# Designing a minibinder against a cupin type-2 domain-containing protein

The target is a cupin type-2 domain-containing protein.

Target sequence: MAIPHVTPGQAIDIRPSADDPDGARTVALFKSRDLEVMRLVLTAGKALPPHKVAHEITIQCISGALAVTTDAGRHQLQAGQLLYLDREAVHDVLALEDAMALVTVVLP

Starting binder sequence: DEEIEILFEFFSARIDGDLESTIRMIRSIIRALREEIRTNKKLSREWRRVLRKAIKLYKKFLKFLKRKLAQ

In silico complex, binder last:
């Protein structure tokens, strides 16, 4: 899978495109020295199992609805909402509806 | 297996299709989950069970990745 090359300062469209066969799939949008940004796509009822990211992340729900579970509990996200997780947070992601999220990962 | 396909899609997107790097990342995730279970005493019984189930799934995924690498 090829990751589009994003030049600093250039806007990209994160929305699915009818002409893009990967438009409804999970993809990395870019990875720099300090950041990786991904579009996460999950159909209703599907989940990413728990995992740990060493540094901070944000999960922004773009469409649909998600639940993110940590040791602190379950947090629901609707379109337009963003969840911040501190370093070393073990979490999952469950799609409550067909969902798309923008995930930003701080890199070591 | 649909769970394996979801994992492959997600982790392949993070690591430009390099199976060896993905295998290393999954091993690291398994280690981190085991350590979380061992050290975090405030985990609920339910969350602890979910983490143990996730370890089993990641181990299954690791076998899938190793078979794919051998091809």
């Amino acid at each position: 899978m090829a990751i589009p090359h994003v030049t600093p300062g250039q806007a990209i469209d994160i929305r699915p495109s009818a002409d893009d066969p990967d438009g409804a799939r999970t993809v990395a949008l870019f990875k720099s020295r300090d950041l990786e940004v991904m579009r996460l796509v999950l159909t209703a009822g599907k989940a990413l199992p728990p995992h740990k990211v060493a540094h901070e992340i944000t999960i922004q729900c773009i469409s649909g609805a998600l639940a993110v579970t940590t040791d602190a509990g379950r947090h629901q996200l609707q379109a337009g909402q963003l969840l911040y997780l501190d370093r070393e947070a073990v979490h999952d992601v469950l799609a409550l509806e067909d969902a798309m999220a923008l995930v930003t990962v701080v890199l070591p | 297996d649909e769970e394996i396909e979801i994992l492959f899609e997600f982790f392949s997107a993070r690591i430009d299709g390099d199976l060896e790097s993905t295998i290393r990342m999954i091993r690291s995730i398994i280690r981190a989950l085991r350590e979380e279970i061992r050290t975090n005493k405030k985990l609920s019984r339910e969350w602890r069970r979910v983490l143990r189930k996730a370890i089993k799934l990641y181990k299954k995924f690791l076998k899938f990745l190793k078979r794919k690498l051998a091809q």

Every structure and every effect on binding described here is computed rather than measured.

1. The first candidate combines F10→Y in helix 1, I29→Q in helix 2, and W47→R and L51→Y in helix 3. It is predicted to improve binding and becomes the running best. Y10 keeps the phenylalanine's contacts with target M38, L40 and L48 and adds T26 and H51, while Q29 gains a hydrogen bond to the target's K52 backbone. R47 trades the tryptophan's broad packing for a salt bridge to target D92, and Y51 reaches beyond target P50 to V90. Any of these could contribute.

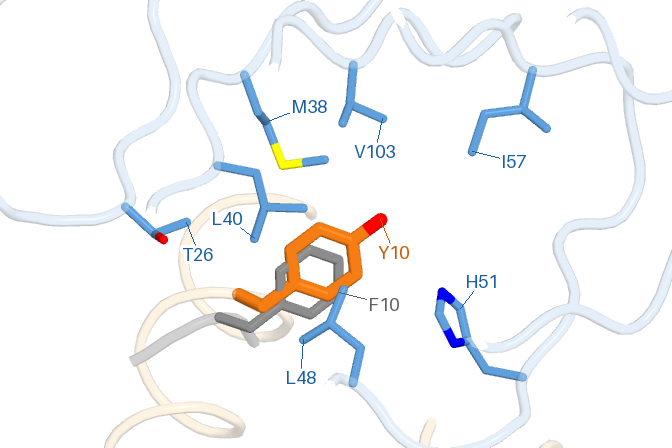
F10→Y among target T26, M38, L40, L48 and H51, with the old side chain gray, the new one orange and target residues blue. The close-ups each come from a single predicted structure, whose polar contacts are dashed; the text follows the consensus of the predictions, so the two can differ.

2. With A54→V in helix 3, predicted affinity falls. The valine touches target P49 as well as P50, but binder L33 loses P50 and Y58 loses its hydrogen bond to the P49 backbone. A branched side chain probably crowds the fit around these prolines.

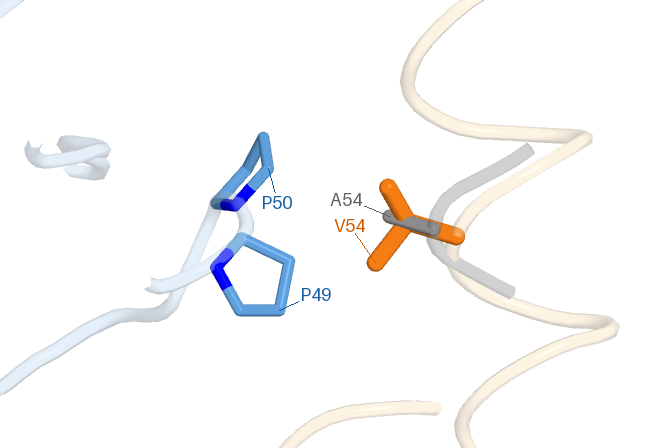
A54→V beside target P49 and P50.

3. L33→Y, in helix 2, is a large predicted loss. Where leucine simply rests on target P50, tyrosine adds packing and hydrogen bonds along the backbone from P50 to K52. Meanwhile binder E9 and Y58 lose their bonds to the target's T26 and P49 backbone, so accommodating the ring may disturb the wider interface.

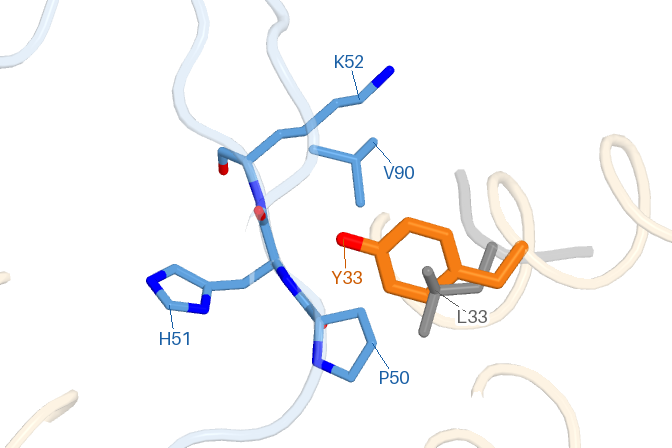
L33→Y with target P50, H51, K52 and V90.

4. Three reversions, Y10→F, Q29→I and Y51→L, come with A54→G, and the candidate ranks worse. Position 10 loses target H51, position 29 its bond to the K52 backbone, and position 51 its reach to V90. Glycine only grazes target P50 and may also loosen helix 3, so the reversions cannot be judged separately.

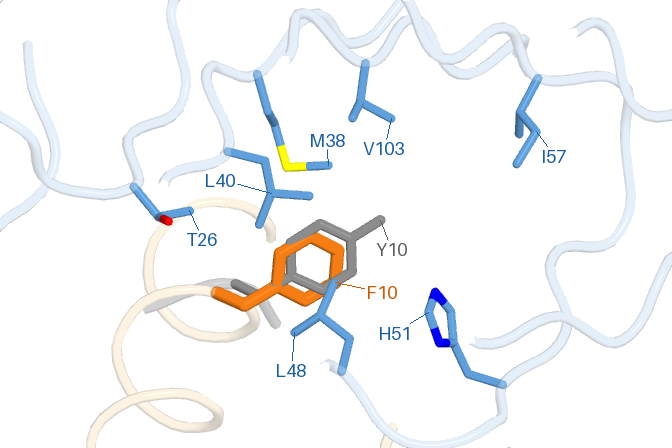
Y10→F facing target T26, M38, L40, L48 and H51.

5. A32→D in helix 2 leaves predicted binding essentially unchanged. The aspartate keeps alanine's contact with target K52 and adds a salt bridge, which perhaps only repays the cost of taking both charges partly out of water. A32 stays.

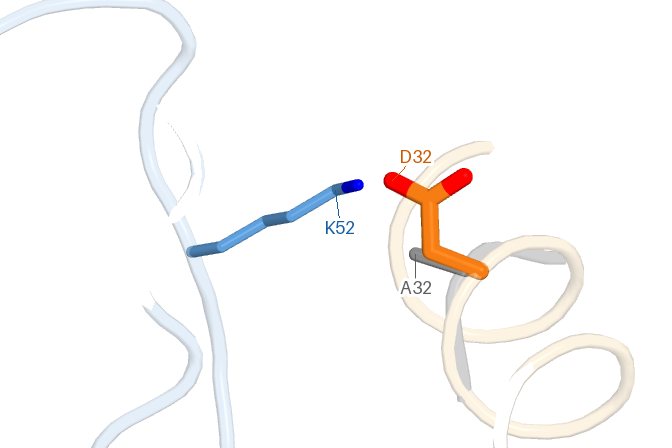
A32→D next to target K52.

6. Y10→L, R47→K, Y51→N and Y58→R together give a far poorer predicted binder. The model cannot place it reliably, so there are no new contacts to read. The changes remove tyrosines from the target's M38/L48 patch and P49–P50 loop, plausibly sacrificing too much packing at once.

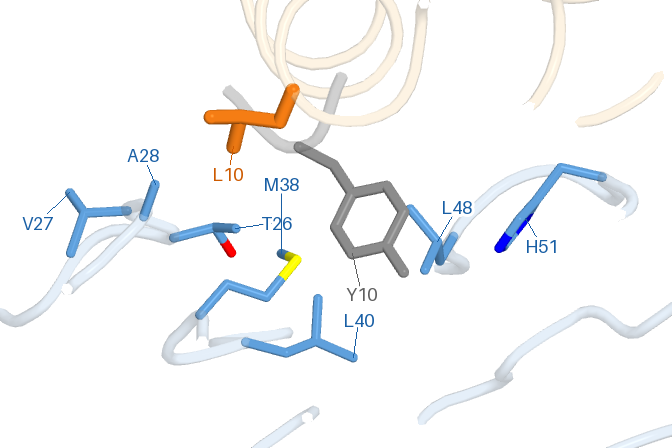
Y10→L with target T26, M38, L40, L48 and H51.

7. L33→I makes no real difference to the prediction. Isoleucine sits on target P50 as leucine does, although binder Y51 slips off target V90. A similarly sized aliphatic residue seems to serve equally well, and L33 is retained.

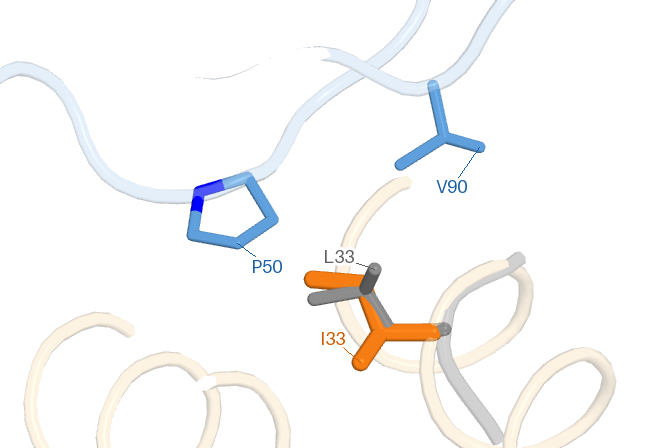
L33→I near target P50 and V90.

8. Next come E9→S, R14→Y and I15→Y in helix 1, with L43→R in a loop. Predicted affinity holds about level, and none is kept. S9 gives up the salt bridge to target R25, while Y14 extends from target M38 to V53 and V105, and R43 pairs with target D71. Y15, like the isoleucine, hardly meets the target. Gains and losses may cancel.

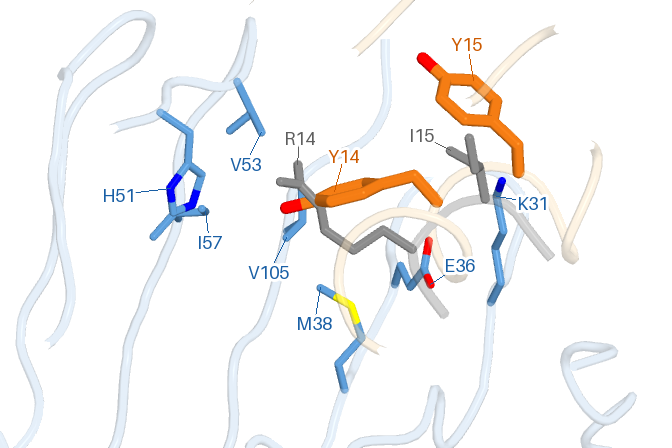
R14→Y and I15→Y with target K31, M38, V53 and V105.

9. E9→I on its own is predicted to impair binding. Isoleucine packs against target T26 but cannot reproduce glutamate's salt bridge to R25 or its hydrogen bond to the T26 backbone. This polar site appears to prefer the acid, although the previous candidate did without it amid other changes.

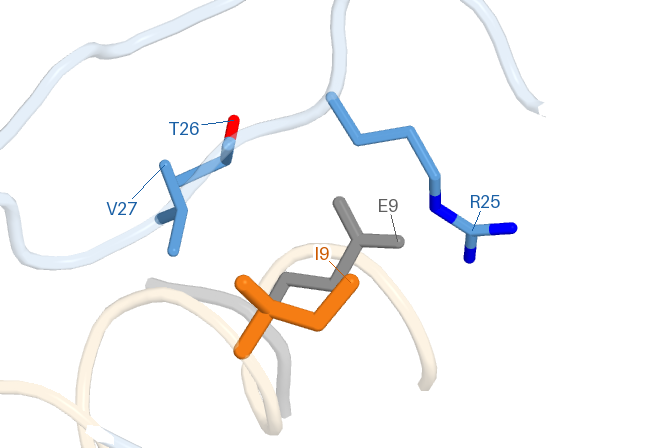
E9→I beside target R25, T26 and V27.

10. R14→L, in helix 1, is a predicted gain and gives the new running best. Arginine packs on target M38, with its backbone bonded to K31; leucine loses that bond but spans M38 and V53. Binder A13 now also reaches M38, and Y10 hydrogen-bonds to target H51. A neutral, greasy side chain probably suits the methionine and valine better than a charge does.

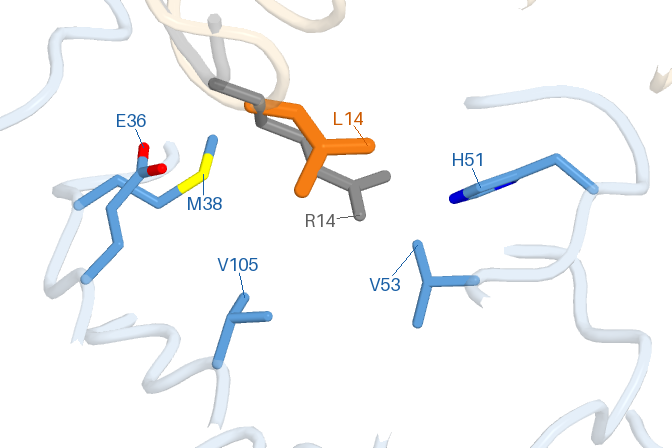
R14→L among target E36, M38, H51, V53 and V105.

11. A candidate with Y10→M, L14→H, L33→W and R47→Y ranks far worse. No dependable bound arrangement emerges, leaving the cause uncertain. It gives up Y10's hydrogen bond to target H51 and R47's salt bridge to target D92, makes position 14 more polar, and puts a large ring where tyrosine fared badly.

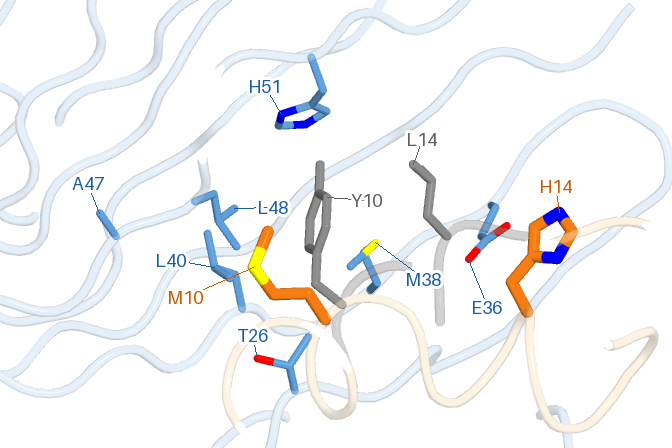
Y10→M and L14→H laid onto the earlier design's pose, near target M38, L40, L48 and H51.

12. Changing helix 1 with E2→Q, L7→I, Y10→I and A13→N makes predicted affinity fall sharply. I10 keeps only target M38 of the tyrosine's partners, and N13 leaves target V27 and M38 for I3 and K31. The salt bridges from binder positions 2 and 9 to target K46 and R25 both disappear. I7 touches more of the target, but the helix seems to have shifted out of its seat.

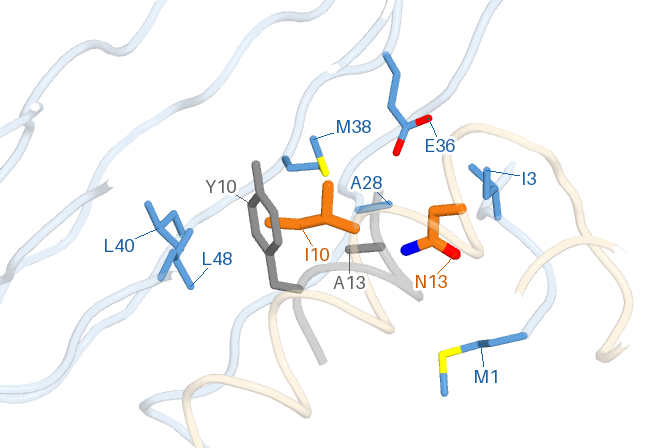
Y10→I and A13→N with target I3, A28, M38, L40 and L48.

13. A13→V is neutral in the prediction. Valine covers the same target V27, A28 and M38 as alanine; binder D16 gains a salt bridge to target K31 while Y10 loses T26. There appears to be room for a little more bulk without benefit, and A13 stays.

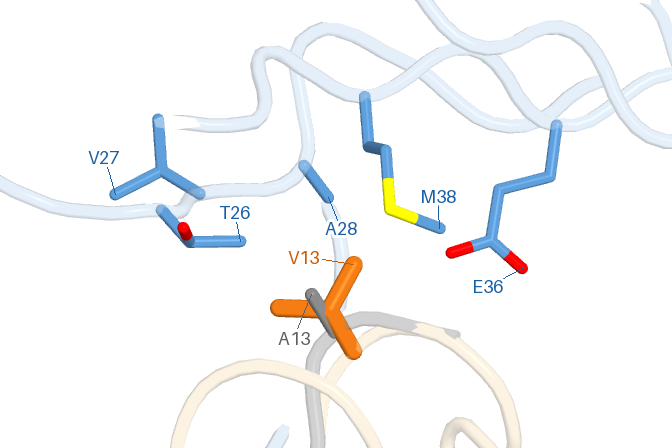
A13→V against target V27, A28 and M38.

14. The loop changes D16→K and L43→R, joined by L33→Y and Y58→V, are predicted to impair binding severely. Neither new positive charge finds a steady partner. V58 still touches target P49 but cannot hydrogen-bond to the P49–P50 backbone, and binder E2 loses target K46. Y33, again bonded to the P50 backbone, is a likely contributor given its result alone.

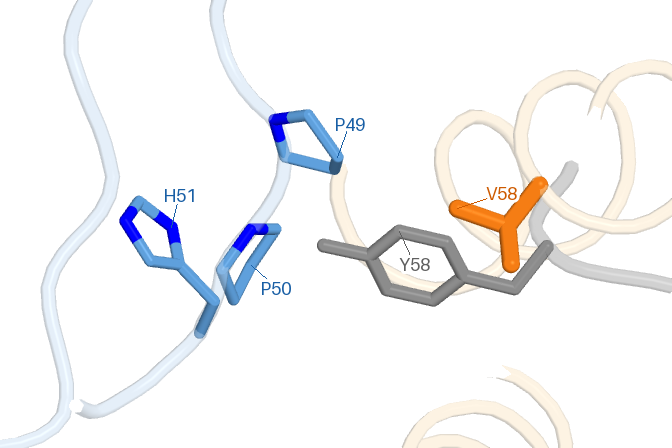
Y58→V beside target P49, P50 and H51.

15. With L33→M, the candidate ranks about level with the running best. Methionine packs against target P50 and V90, which leucine now only brushes. The flexible chain evidently fits, but the extra contact brings no predicted advantage, so leucine remains.

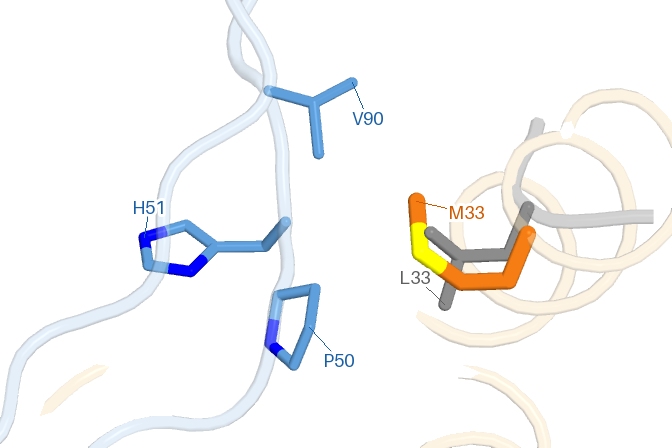
L33→M with target P50, H51 and V90.

16. L7→F, D16→K, Q29→H and A32→L amount to a large predicted loss. Locally little differs: F7 still lies on target P49, H29 preserves glutamine's contacts with target H51 and K52, and K16 and L32 scarcely reach the target. Binder E2 and I6 do lose target K46, but the contacts do not clearly account for so large a drop.

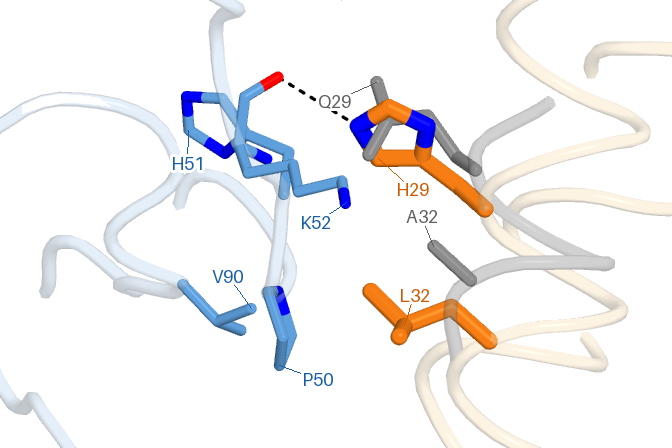
Q29→H and A32→L near target P50, H51, K52 and V90.

17. Combining L7→M, D16→G, Y58→F and K60→R leaves predicted affinity much as it is, and none is carried forward. M7 and F58 both keep target P49, while positions 16 and 60 stay at or beyond the interface's edge. F58 cannot hydrogen-bond to the target backbone, which suggests that the ring matters more here than the hydroxyl.

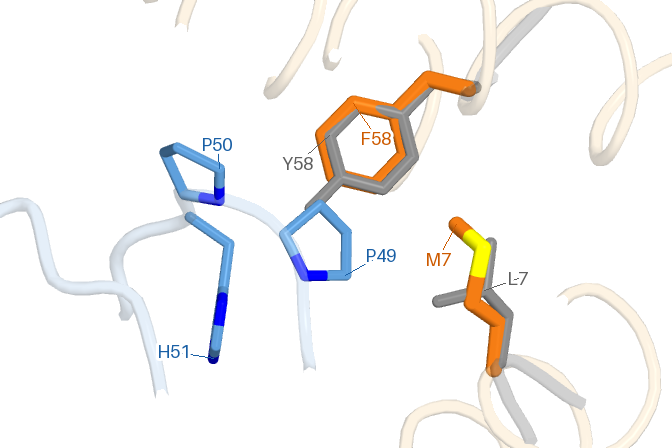
Y58→F and L7→M around target P49, P50 and H51.

18. A13→S, M25→E in helix 2, L43→R and Y58→I yield a poorer predicted binder. S13 adds a hydrogen bond to the target's A28 backbone and R43 a salt bridge to target D71, while E25 makes little contact. I58 keeps target P49 but lacks both ring and hydroxyl. That loss, or the added polarity beside target V27 and M38, may outweigh the new bonds.

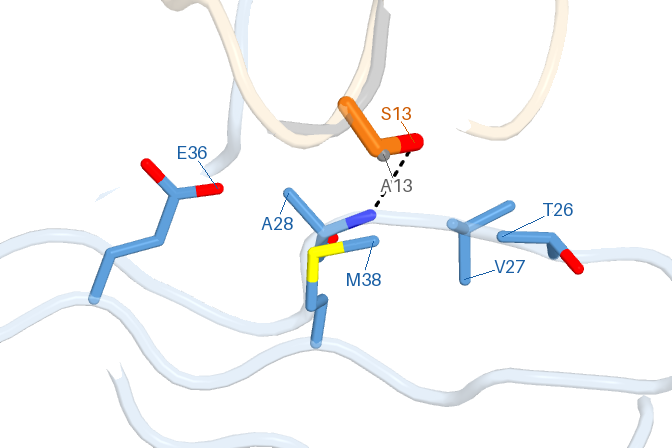
A13→S with target V27, A28 and M38.

19. E2→Q, Y10→H, F11→Y and Q29→S lower predicted affinity. Q2 reduces the salt bridge with target K46 to a hydrogen bond. H10 keeps target M38 and L48 but loses T26 and H51, and Y11 also draws away from H51. S29 retains glutamine's contacts. Since binder A13 and L14 lose packing too, a looser helix 1 is a reasonable explanation.

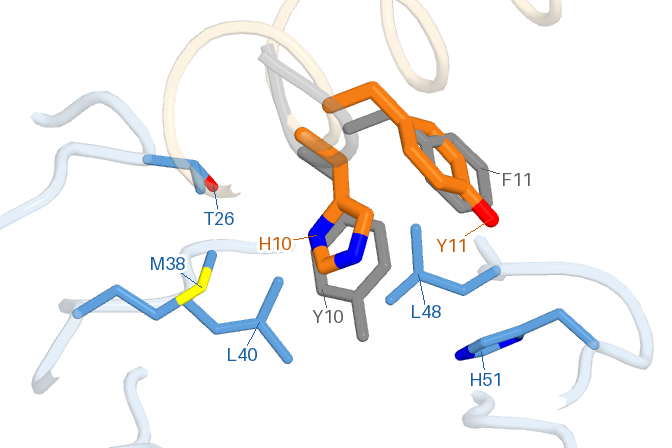
Y10→H and F11→Y among target T26, M38, L40, L48 and H51.

The best design overall is candidate 10, carrying F10→Y, R14→L, I29→Q, W47→R and L51→Y. It is a far better predicted binder than the start, with a confidently modelled interface.

Final binder sequence: DEEIEILFEYFSALIDGDLESTIRMIRSQIRALREEIRTNKKLSRERRRVYRKAIKLYKKFLKFLKRKLAQ

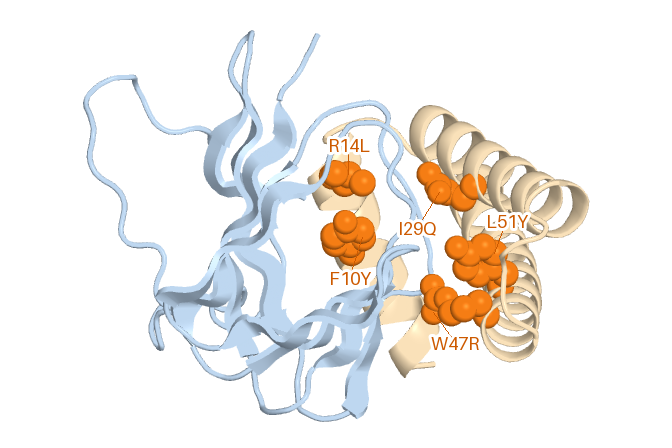
The final complex, with the target pale blue, the binder pale orange and side chains that differ from the start shown as orange spheres.

The predictions favor a binder that covers two neighboring surfaces. On the target patch around T26, V27, M38, L48, H51 and V53, they favor tyrosine at binder position 10, alanine or valine at 13 and leucine at 14, with F11 against H51. Every candidate that replaces Y10 ranks worse, although always in company with other changes. Around the target's P49–P50 loop, they favor hydrophobic packing from binder L7, V50, Y51 and L57, an aromatic ring at 58, alanine at 54, and leucine, isoleucine or methionine at 33.

At the rim, the favored design pairs binder E2, E9 and R47 with target K46, R25 and D92, and offers Q29 to the target's K52 backbone; of these, only E9 is tested alone. The predictions argue against large rings at 33, valine at 54, isoleucine at 9 and stripping aromatics from either surface. Extra peripheral salt bridges, such as one from binder position 32, bring no evident predicted gain.